Fitting a nanobody to a DUF4279 domain

A surface that mixes greasy side chains with charged ones poses a chemical problem: a binder must cover the nonpolar parts while compensating the polar groups it takes out of water. Our target, a DUF4279 domain-containing protein from Paenibacillus, offered such a surface, with aromatic, aliphatic and acidic residues on its strands and further charges in the neighbouring loops.

The target sequence was: MKKTNVMVEFIITGDELNPNMVTEKLEMIPHHNWLKGDAIPGKSLTRKDSCWIISTGYEESLDINEQLEKMINRLSKKTNVLKEIKAMYNLDFLFAIIVNVENNEKPSMYFDSRFIEFTNDIKSEFYIDLYIY

The starting nanobody was: EVQLAESGGGLVEPGGSLRLSCAASGRIPRLTSFGWGRQAPGKQRELVATISFRGSTDYVDSVKGRFTISRDNAKNTVYLQMNSLKPEDTAVYYCNAEKEYGIDSGADSWGQGTQVTVSS

This is the structural model for those sequences.
Amino acid sequence: MKKTNVMVEFIITGDELNPNMVTEKLEMIPHHNWLKGDAIPGKSLTRKDSCWIISTGYEESLDINEQLEKMINRLSKKTNVLKEIKAMYNLDFLFAIIVNVENNEKPSMYFDSRFIEFTNDIKSEFYIDLYIY
Amino acid sequence: EVQLAESGGGLVEPGGSLRLSCAASGRIPRLTSFGWGRQAPGKQRELVATISFRGSTDYVDSVKGRFTISRDNAKNTVYLQMNSLKPEDTAVYYCNAEKEYGIDSGADSWGQGTQVTVSS
């Protein structure tokens, strides 16, 4: 029987983003990345922008803050670098919060001041993909 | 998953225009890239236009300047405006949806297709 699970991803995108530069400046290894112009397997078109992604992975959870705090903790000492590269390369930042609800066991979805302040500080957006099974 | 329903195909004379529509439904990730592919008789299906969640577009050279992809996120609908149509544009046109980012990126869905025929 599957359990309710949550994944949080932090996503950096932009036409001018070099993922290797992001890795070097943040001193963080991404879980997934690509360059604008990279081939998309099985397709005739290429990636339209560059991307750099870190993730908590899917975890059993009844509280999205467990995953949000893990992500913010990874990024908390990188705020100045994040602001610098966003301005230099015109990048977009995004938190993706992916929630799979199993057996009507919904998680707590509470956005605390730490999260709100952090996302505002780096000018990041966030969104929730909520799937109910 | 994601369900895709195309409409708007038909018969048109060279130089004419058609507008294809694709209604997307089901479990659509927020960051979904949409596209249009086409398959002419005896050829492999090829993506000819894509549009990202944020509206960035890309086209193959053979349709640049003639085709325009657009999306209405509120309606989960994708459009392909095809102008200055040529006989070589004759194909079945398929709507495509692909998750843009995340560990599951690259998984895609295709619709059933709509026939476009360009002939005099």
């Amino acid at each position: 029987m599957k359990k309710t699970n949550v994944m949080v991803e932090f996503i950096i995108t932009g036409d001018e983003l070099n993922p290797n530069m992001v890795t070097e400046k943040l001193e963080m290894i991404p879980h997934h990345n690509w360059l604008k112009g990279d081939a998309i397997p099985g397709k005739s078109l290429t990636r339209k922008d560059s991307c750099w992604i870190i993730s908590t992975g899917y975890e059993e959870s009844l509280d999205i803050n467990e995953q949000l705090e893990k992500m913010i903790n990874r990024l908390s000492k990188k705020t100045n670098v994040l602001k610098e590269i966003k301005a230099m390369y015109n990048l977009d930042f995004l938190f993706a919060i992916i929630v799979n609800v199993e057996n009507n066991e919904k998680p707590s979805m509470y956005f605390d001041s730490r999260f709100i302040e952090f996302t505002n500080d780096i000018k990041s957006e966030f969104y929730i993909d909520l799937y109910i099974y | 998953e994601v369900q895709l329903a195309e409409s708007g195909g038909g018969l048109v004379e060279p130089g004419g225009s058609l507008r294809l529509s694709c209604a997307a439904s089901g479990r659509i990730p927020r960051l979904t890239s949409f596209g249009w592919g086409r398959q002419a008789p005896g050829k492999q299906r090829e993506l000819v236009a894509t549009i990202s969640f944020r509206g960035s577009t890309d086209y193959v050279d053979s349709v640049k300047g003639r085709f325009t992809i657009s999306r209405d996120n509120a309606k989960n609908t994708v459009y392909l405006q095809m102008n200055s149509l040529k006989p070589e544009d004759t194909a079945v046109y398929y709507c495509n949806a692909e998750k843009e980012y995340g560990i599951d990126s690259g998984a895609d869905s295709w619709g059933q297709g709509t026939q476009v025929t360009v002939s005099s």

All structures and binding outcomes were computed, and none was measured. Numbering is sequential along each chain, not by an antibody scheme. Each trial edited the best nanobody so far, called the reference, and was compared with it.

The first trial changed Pro29 to Glu in CDR1, and Asp104 to Pro and Asp108 to Gly in CDR3, and predicted binding was weaker. No reliable pose emerged to explain why. In the reference, Pro29 lay beside target Asp129, which might repel a glutamate, and Asp108 formed a salt bridge with target Lys43, which glycine cannot do.

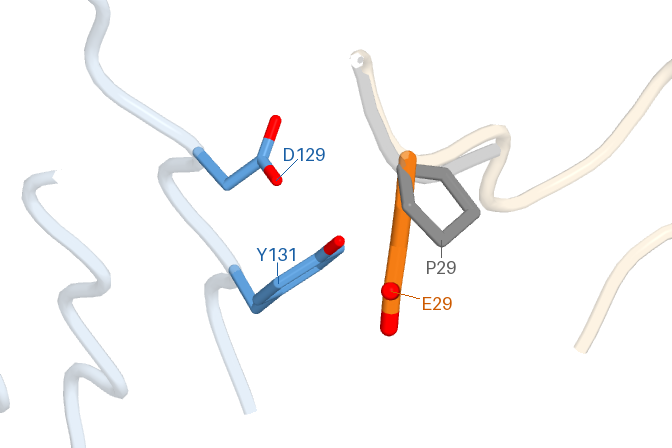
Pro29 to Glu, overlaid on the earlier pose near target Asp129 and Tyr131, with the old side chain gray, the new one orange and target residues blue. Here and below, any dashes link polar atoms that lie close in one sampled model; the text follows the consensus of the predictions, so the two can differ.

Thr57 to Trp in CDR2, with Glu98 to Phe in CDR3, was predicted to be neutral. Trp57 gained a backbone hydrogen bond to target Lys36, and Phe98 settled against target Ile40, Leu45 and Lys48. But the pose shifted, and bonds to target Asp129 from binder Arg30 and to Asp49 from Tyr101 were lost. Gains and losses apparently cancelled, and the reference stayed.

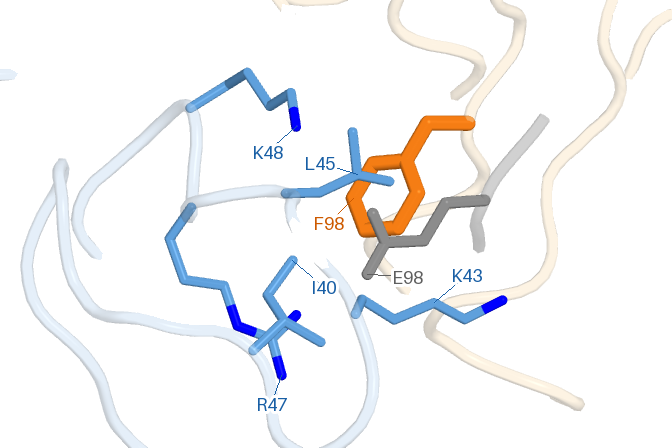
Glu98 to Phe, with target Ile40, Lys43, Leu45, Arg47 and Lys48.

Next came Arg27 to Ser and Leu31 to Gly in CDR1, with Ser52 to Tyr in CDR2, together predicted to be deleterious. The variant's placement was uncertain. Arg27 had rested on target Tyr131 and Tyr133, and Leu31 on target Tyr127, so shortening both may have uncovered these rings.

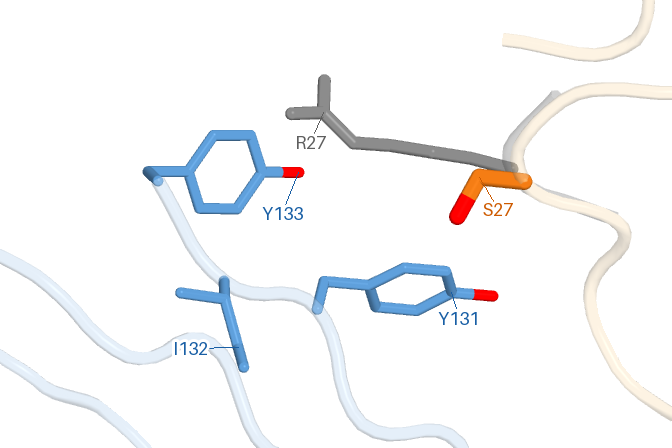
Arg27 to Ser, overlaid on the earlier pose near target Tyr131, Ile132 and Tyr133.

With Arg30 to Ser in CDR1 and Arg54 to Lys in CDR2, predicted binding was much stronger. Serine kept arginine's packing on target Tyr127 and its backbone bond to Asp129, and added hydrogen bonds to Asp129 and the Ile128 backbone. A short hydroxyl side chain seemed well suited to reaching this strand. Lys54 retained the salt bridge to target Glu125 but no longer lay against target Asp92. Neither edit was tested alone, and both were carried into the new reference.

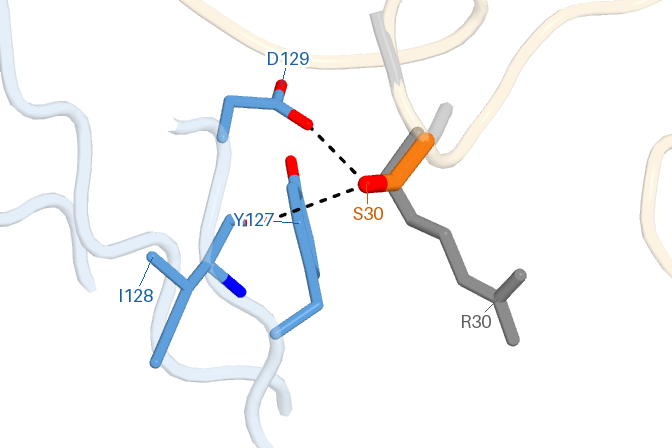
Arg30 to Ser, with target Tyr127, Ile128 and Asp129.

Pro29 to Lys, paired with Ile103 to Leu in CDR3, was predicted to be strongly deleterious. Lys29, like proline, only grazed the target. Leu103 kept a backbone bond to target Glu9 and traded packing on Met7 for Glu9, His32 and Ile53. These contacts did not explain the drop, though losing proline may have loosened CDR1.

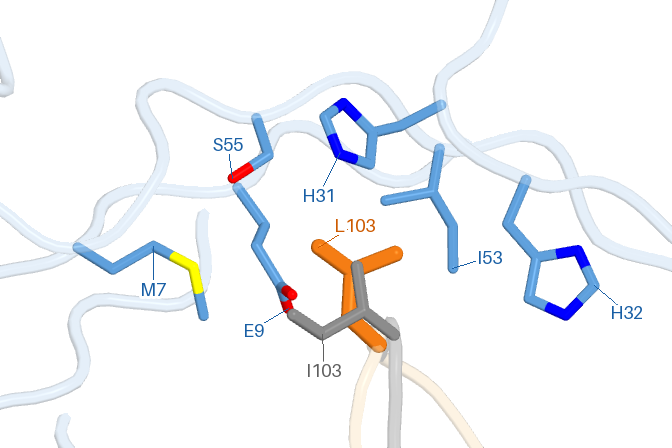
Ile103 to Leu, with target Met7, Glu9, His32 and Ile53.

Predicted binding was weaker after Tyr101 to Leu and Ser105 to Glu, both in CDR3. The tyrosine had nestled among target Ile11, Thr13, Trp34, Cys51 and Leu94 while hydrogen bonding to Asp49. Leucine made only glancing contact, probably being too short to fill that space. Glu105 gave up serine's contacts with target Trp34 and Arg47.

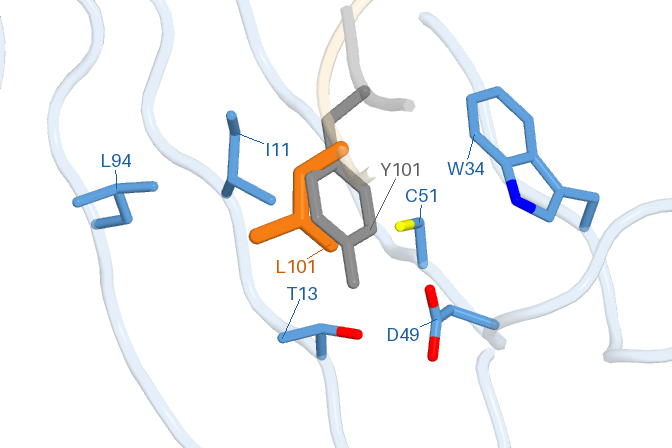
Tyr101 to Leu, with target Ile11, Thr13, Trp34, Asp49, Cys51 and Leu94.

Pro29 to Val with Asp108 to Asn made predicted binding much weaker. There was no dependable pose to inspect. Asparagine resembles aspartate in shape but lacks the charge that paired with target Lys43, although the proline edit could equally have been responsible.

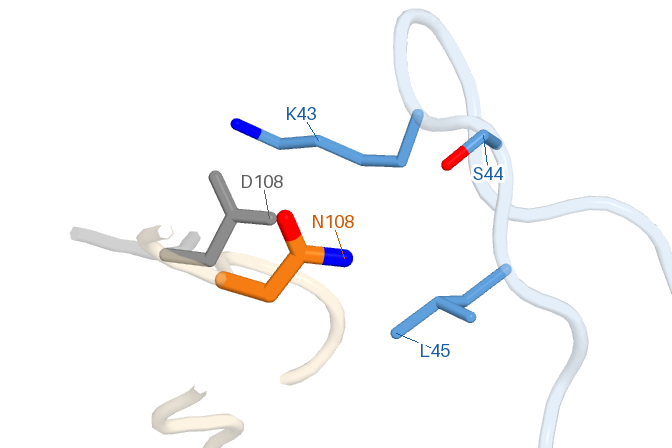
Asp108 to Asn, with target Lys43, Ser44 and Leu45.

The CDR3 edits Glu100 to Leu and Tyr101 to Phe were predicted to be deleterious. Position 100 stayed at the fringe of the interface. Phenylalanine preserved much of tyrosine's packing but lost the contact with target Trp34 and, lacking a hydroxyl, the bond to Asp49. A ring alone may therefore be an incomplete substitute.

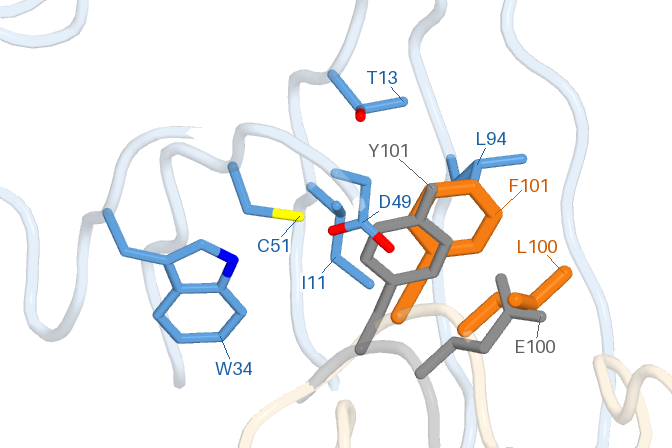
Tyr101 to Phe and Glu100 to Leu, with target Ile11, Thr13, Trp34, Asp49, Cys51 and Leu94.

Combining Arg27 to Leu, Lys54 to Asn and Asp108 to Gln gave weaker predicted binding. Leu27 still covered target Tyr131 and Tyr133 but lost arginine's hydrogen bond to the Ile132 backbone. The salt bridges to target Glu125 and Lys43 also vanished. Every edit removed a charge, so the cost could not be assigned to one.

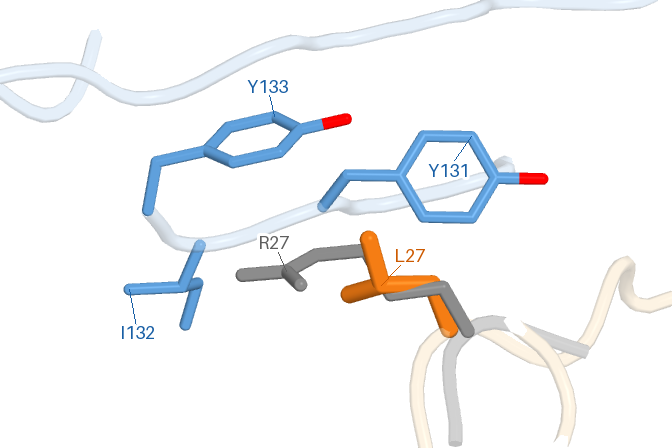
Arg27 to Leu, with target Tyr131, Ile132 and Tyr133.

Ser30 to Lys, alongside Thr50 to Lys in CDR2, was predicted to be deleterious. Lys50 leaned on target Leu45, which threonine had only brushed. Lys30 reverted to the contacts arginine had made, dropping serine's extra bonds to target Ile128 and Asp129. Despite the nearby acid, a long cation seemed a poorer fit than a small hydroxyl.

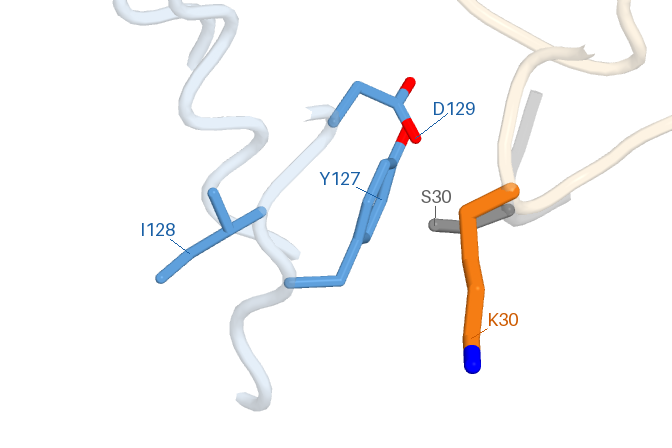
Ser30 to Lys, with target Tyr127, Ile128 and Asp129.

When Pro29 to Val was joined by Gly102 to His and Ser105 to Pro in CDR3, predicted binding was much weaker. Valine sat more closely on target Asp129 and Tyr131 than proline had. His102 barely reached the target, and Pro105 lost serine's packing on target Trp34 and bond to Arg47. Altered loop shapes may also have contributed.

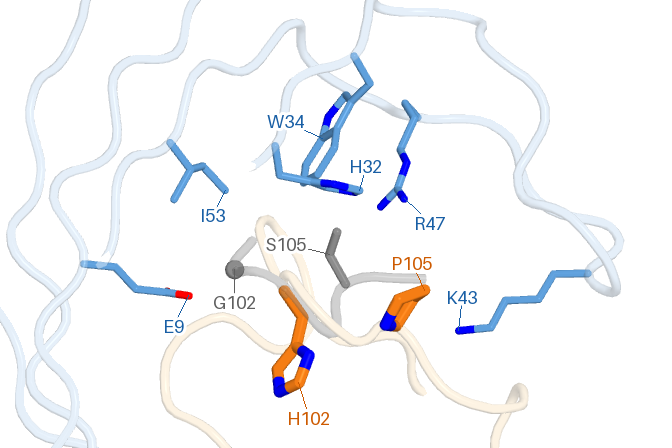
Gly102 to His and Ser105 to Pro, with target Glu9, His32, Trp34, Lys43, Arg47 and Ile53.

Pro29 to Val with Gly102 to Pro was predicted to be strongly deleterious. Val29 again packed closely, and Pro102 met target Met7, but the pose moved. Binder Ser30 lost its bond to target Ile128, and Tyr101 its contacts with target Thr13 and Asp49. Proline restricts the backbone far more than glycine and may have pulled its neighbour out of position.

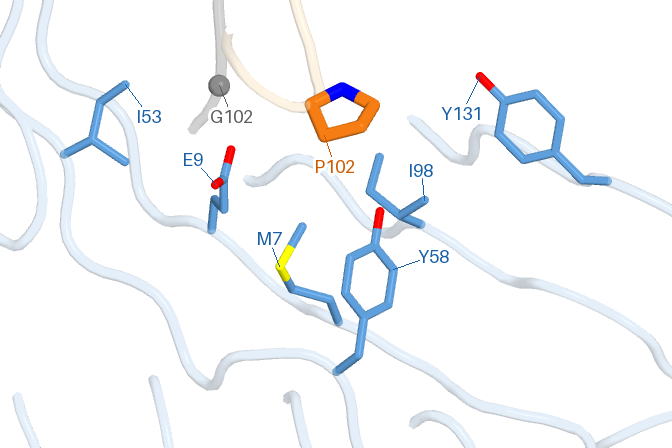
Gly102 to Pro, with target Met7, Glu9, Ile53, Tyr58, Ile98 and Tyr131.

For Lys54 to Arg, together with Tyr101 to Arg and Gly106 to Gln in CDR3, predicted binding was weaker. Arg54 kept the bridge to target Glu125, and Gln106 made little contact. Arg101 formed a salt bridge with target Asp49 but kept only Thr13 of tyrosine's packing partners. The ion pair probably could not repay the lost nonpolar contact.

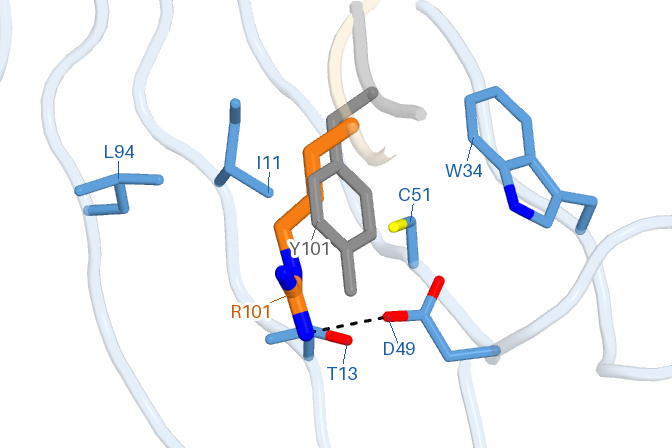
Tyr101 to Arg, with target Ile11, Thr13, Trp34, Asp49, Cys51 and Leu94.

Arg27 to Trp and Gly106 to Thr were predicted to be deleterious. Tryptophan spread over target Tyr131, Ile132 and Tyr133, while Thr106 gained packing on target Ile40 and a backbone bond to Lys43. These gains left the result unexplained, unless arginine's lost bond to the Ile132 backbone or glycine's flexibility mattered more.

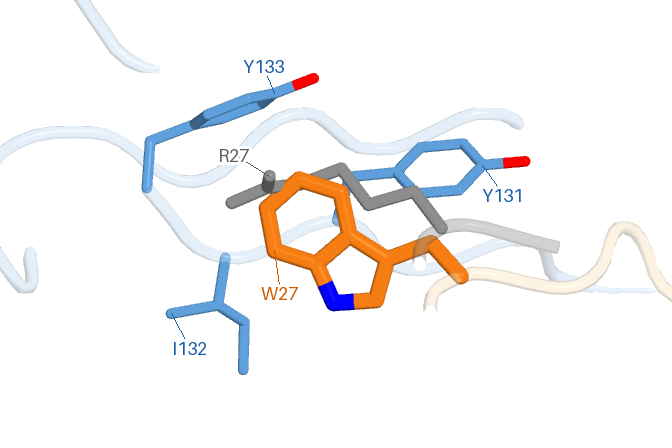
Arg27 to Trp, with target Tyr131, Ile132 and Tyr133.

Ser30 to Asn with Asp108 to Gln weakened predicted binding. Asparagine reproduced serine's hydrogen bonds, whereas Gln108 touched target Lys43 without a salt bridge. Binder Tyr101 also slipped off target Ile11, and Ile103 off Met7. The missing charge was a plausible cause, though not an isolated one.

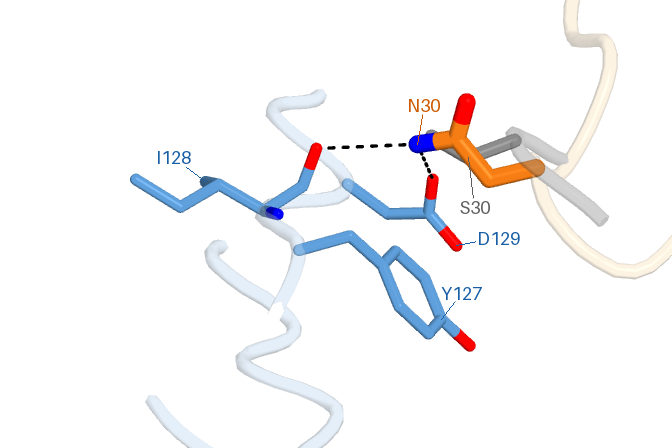
Ser30 to Asn, with target Tyr127, Ile128 and Asp129.

Ser56 to Lys in CDR2, with Gly102 to Ser and Ile103 to Asn, was predicted to be beneficial. Lys56 formed a salt bridge with target Asp15 where serine had no steady contact, despite the like charge of target Lys36 nearby. Ser102 gained a backbone bond to target Arg47. Asn103 left target Met7 and Glu9 to bond with His32 and pack on it and Trp34. As the pose shifted, binder Lys99 paired with target Asp129, while Ser30 left target Tyr127, and Tyr101 and Ser105 lost their bonds to target Asp49 and Arg47. The new polar pairings apparently outweighed these losses, and all three edits were kept.

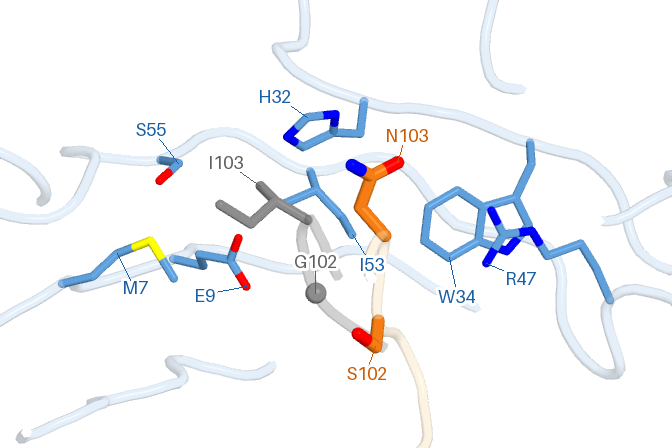
Ile103 to Asn and Gly102 to Ser, with target Met7, Glu9, His32, Trp34, Arg47 and Ile53.

That variant was the best overall, with a confidently modelled interface and much stronger predicted binding than the start. It carried Arg30 to Ser, Arg54 to Lys, Ser56 to Lys, Gly102 to Ser and Ile103 to Asn.

Its sequence was: EVQLAESGGGLVEPGGSLRLSCAASGRIPSLTSFGWGRQAPGKQRELVATISFKGKTDYVDSVKGRFTISRDNAKNTVYLQMNSLKPEDTAVYYCNAEKEYSNDSGADSWGQGTQVTVSS

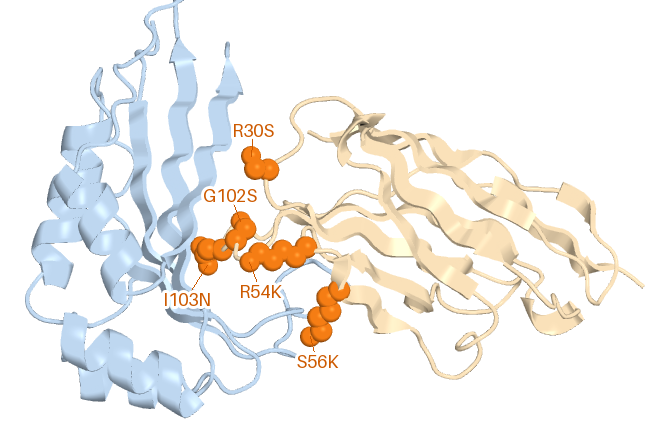
The final complex, with the target pale blue, the binder pale orange and side chains that differ from the start as orange spheres.

What did this target want? With the caution that edits always came in groups, the predictions favored tyrosine at binder position 101, filling the patch around target Ile11, Thr13, Cys51 and Leu94, though its bond to Asp49 was dispensable. In CDR1 they favored Arg27 and Leu31 against the target's tyrosines, and a small hydrogen-bonding residue at 30 against target Ile128 and Asp129. Around these they favored complementary charges: binder lysines at 54, 56 and 99 facing target Glu125, Asp15 and Asp129, and Asp108 facing target Lys43. Small polar residues at 102 and 103 suited target Arg47 and His32, while framework Leu47 and Trp110 covered target Leu45.

The predictions argued against long cations at binder position 30, histidine or proline at 102, replacing Tyr101 and neutralizing Asp108. Every variant lacking Pro29 also had weaker predicted binding, although that proline scarcely touched the target, so a residue may be worth keeping for the shape it gives its loop.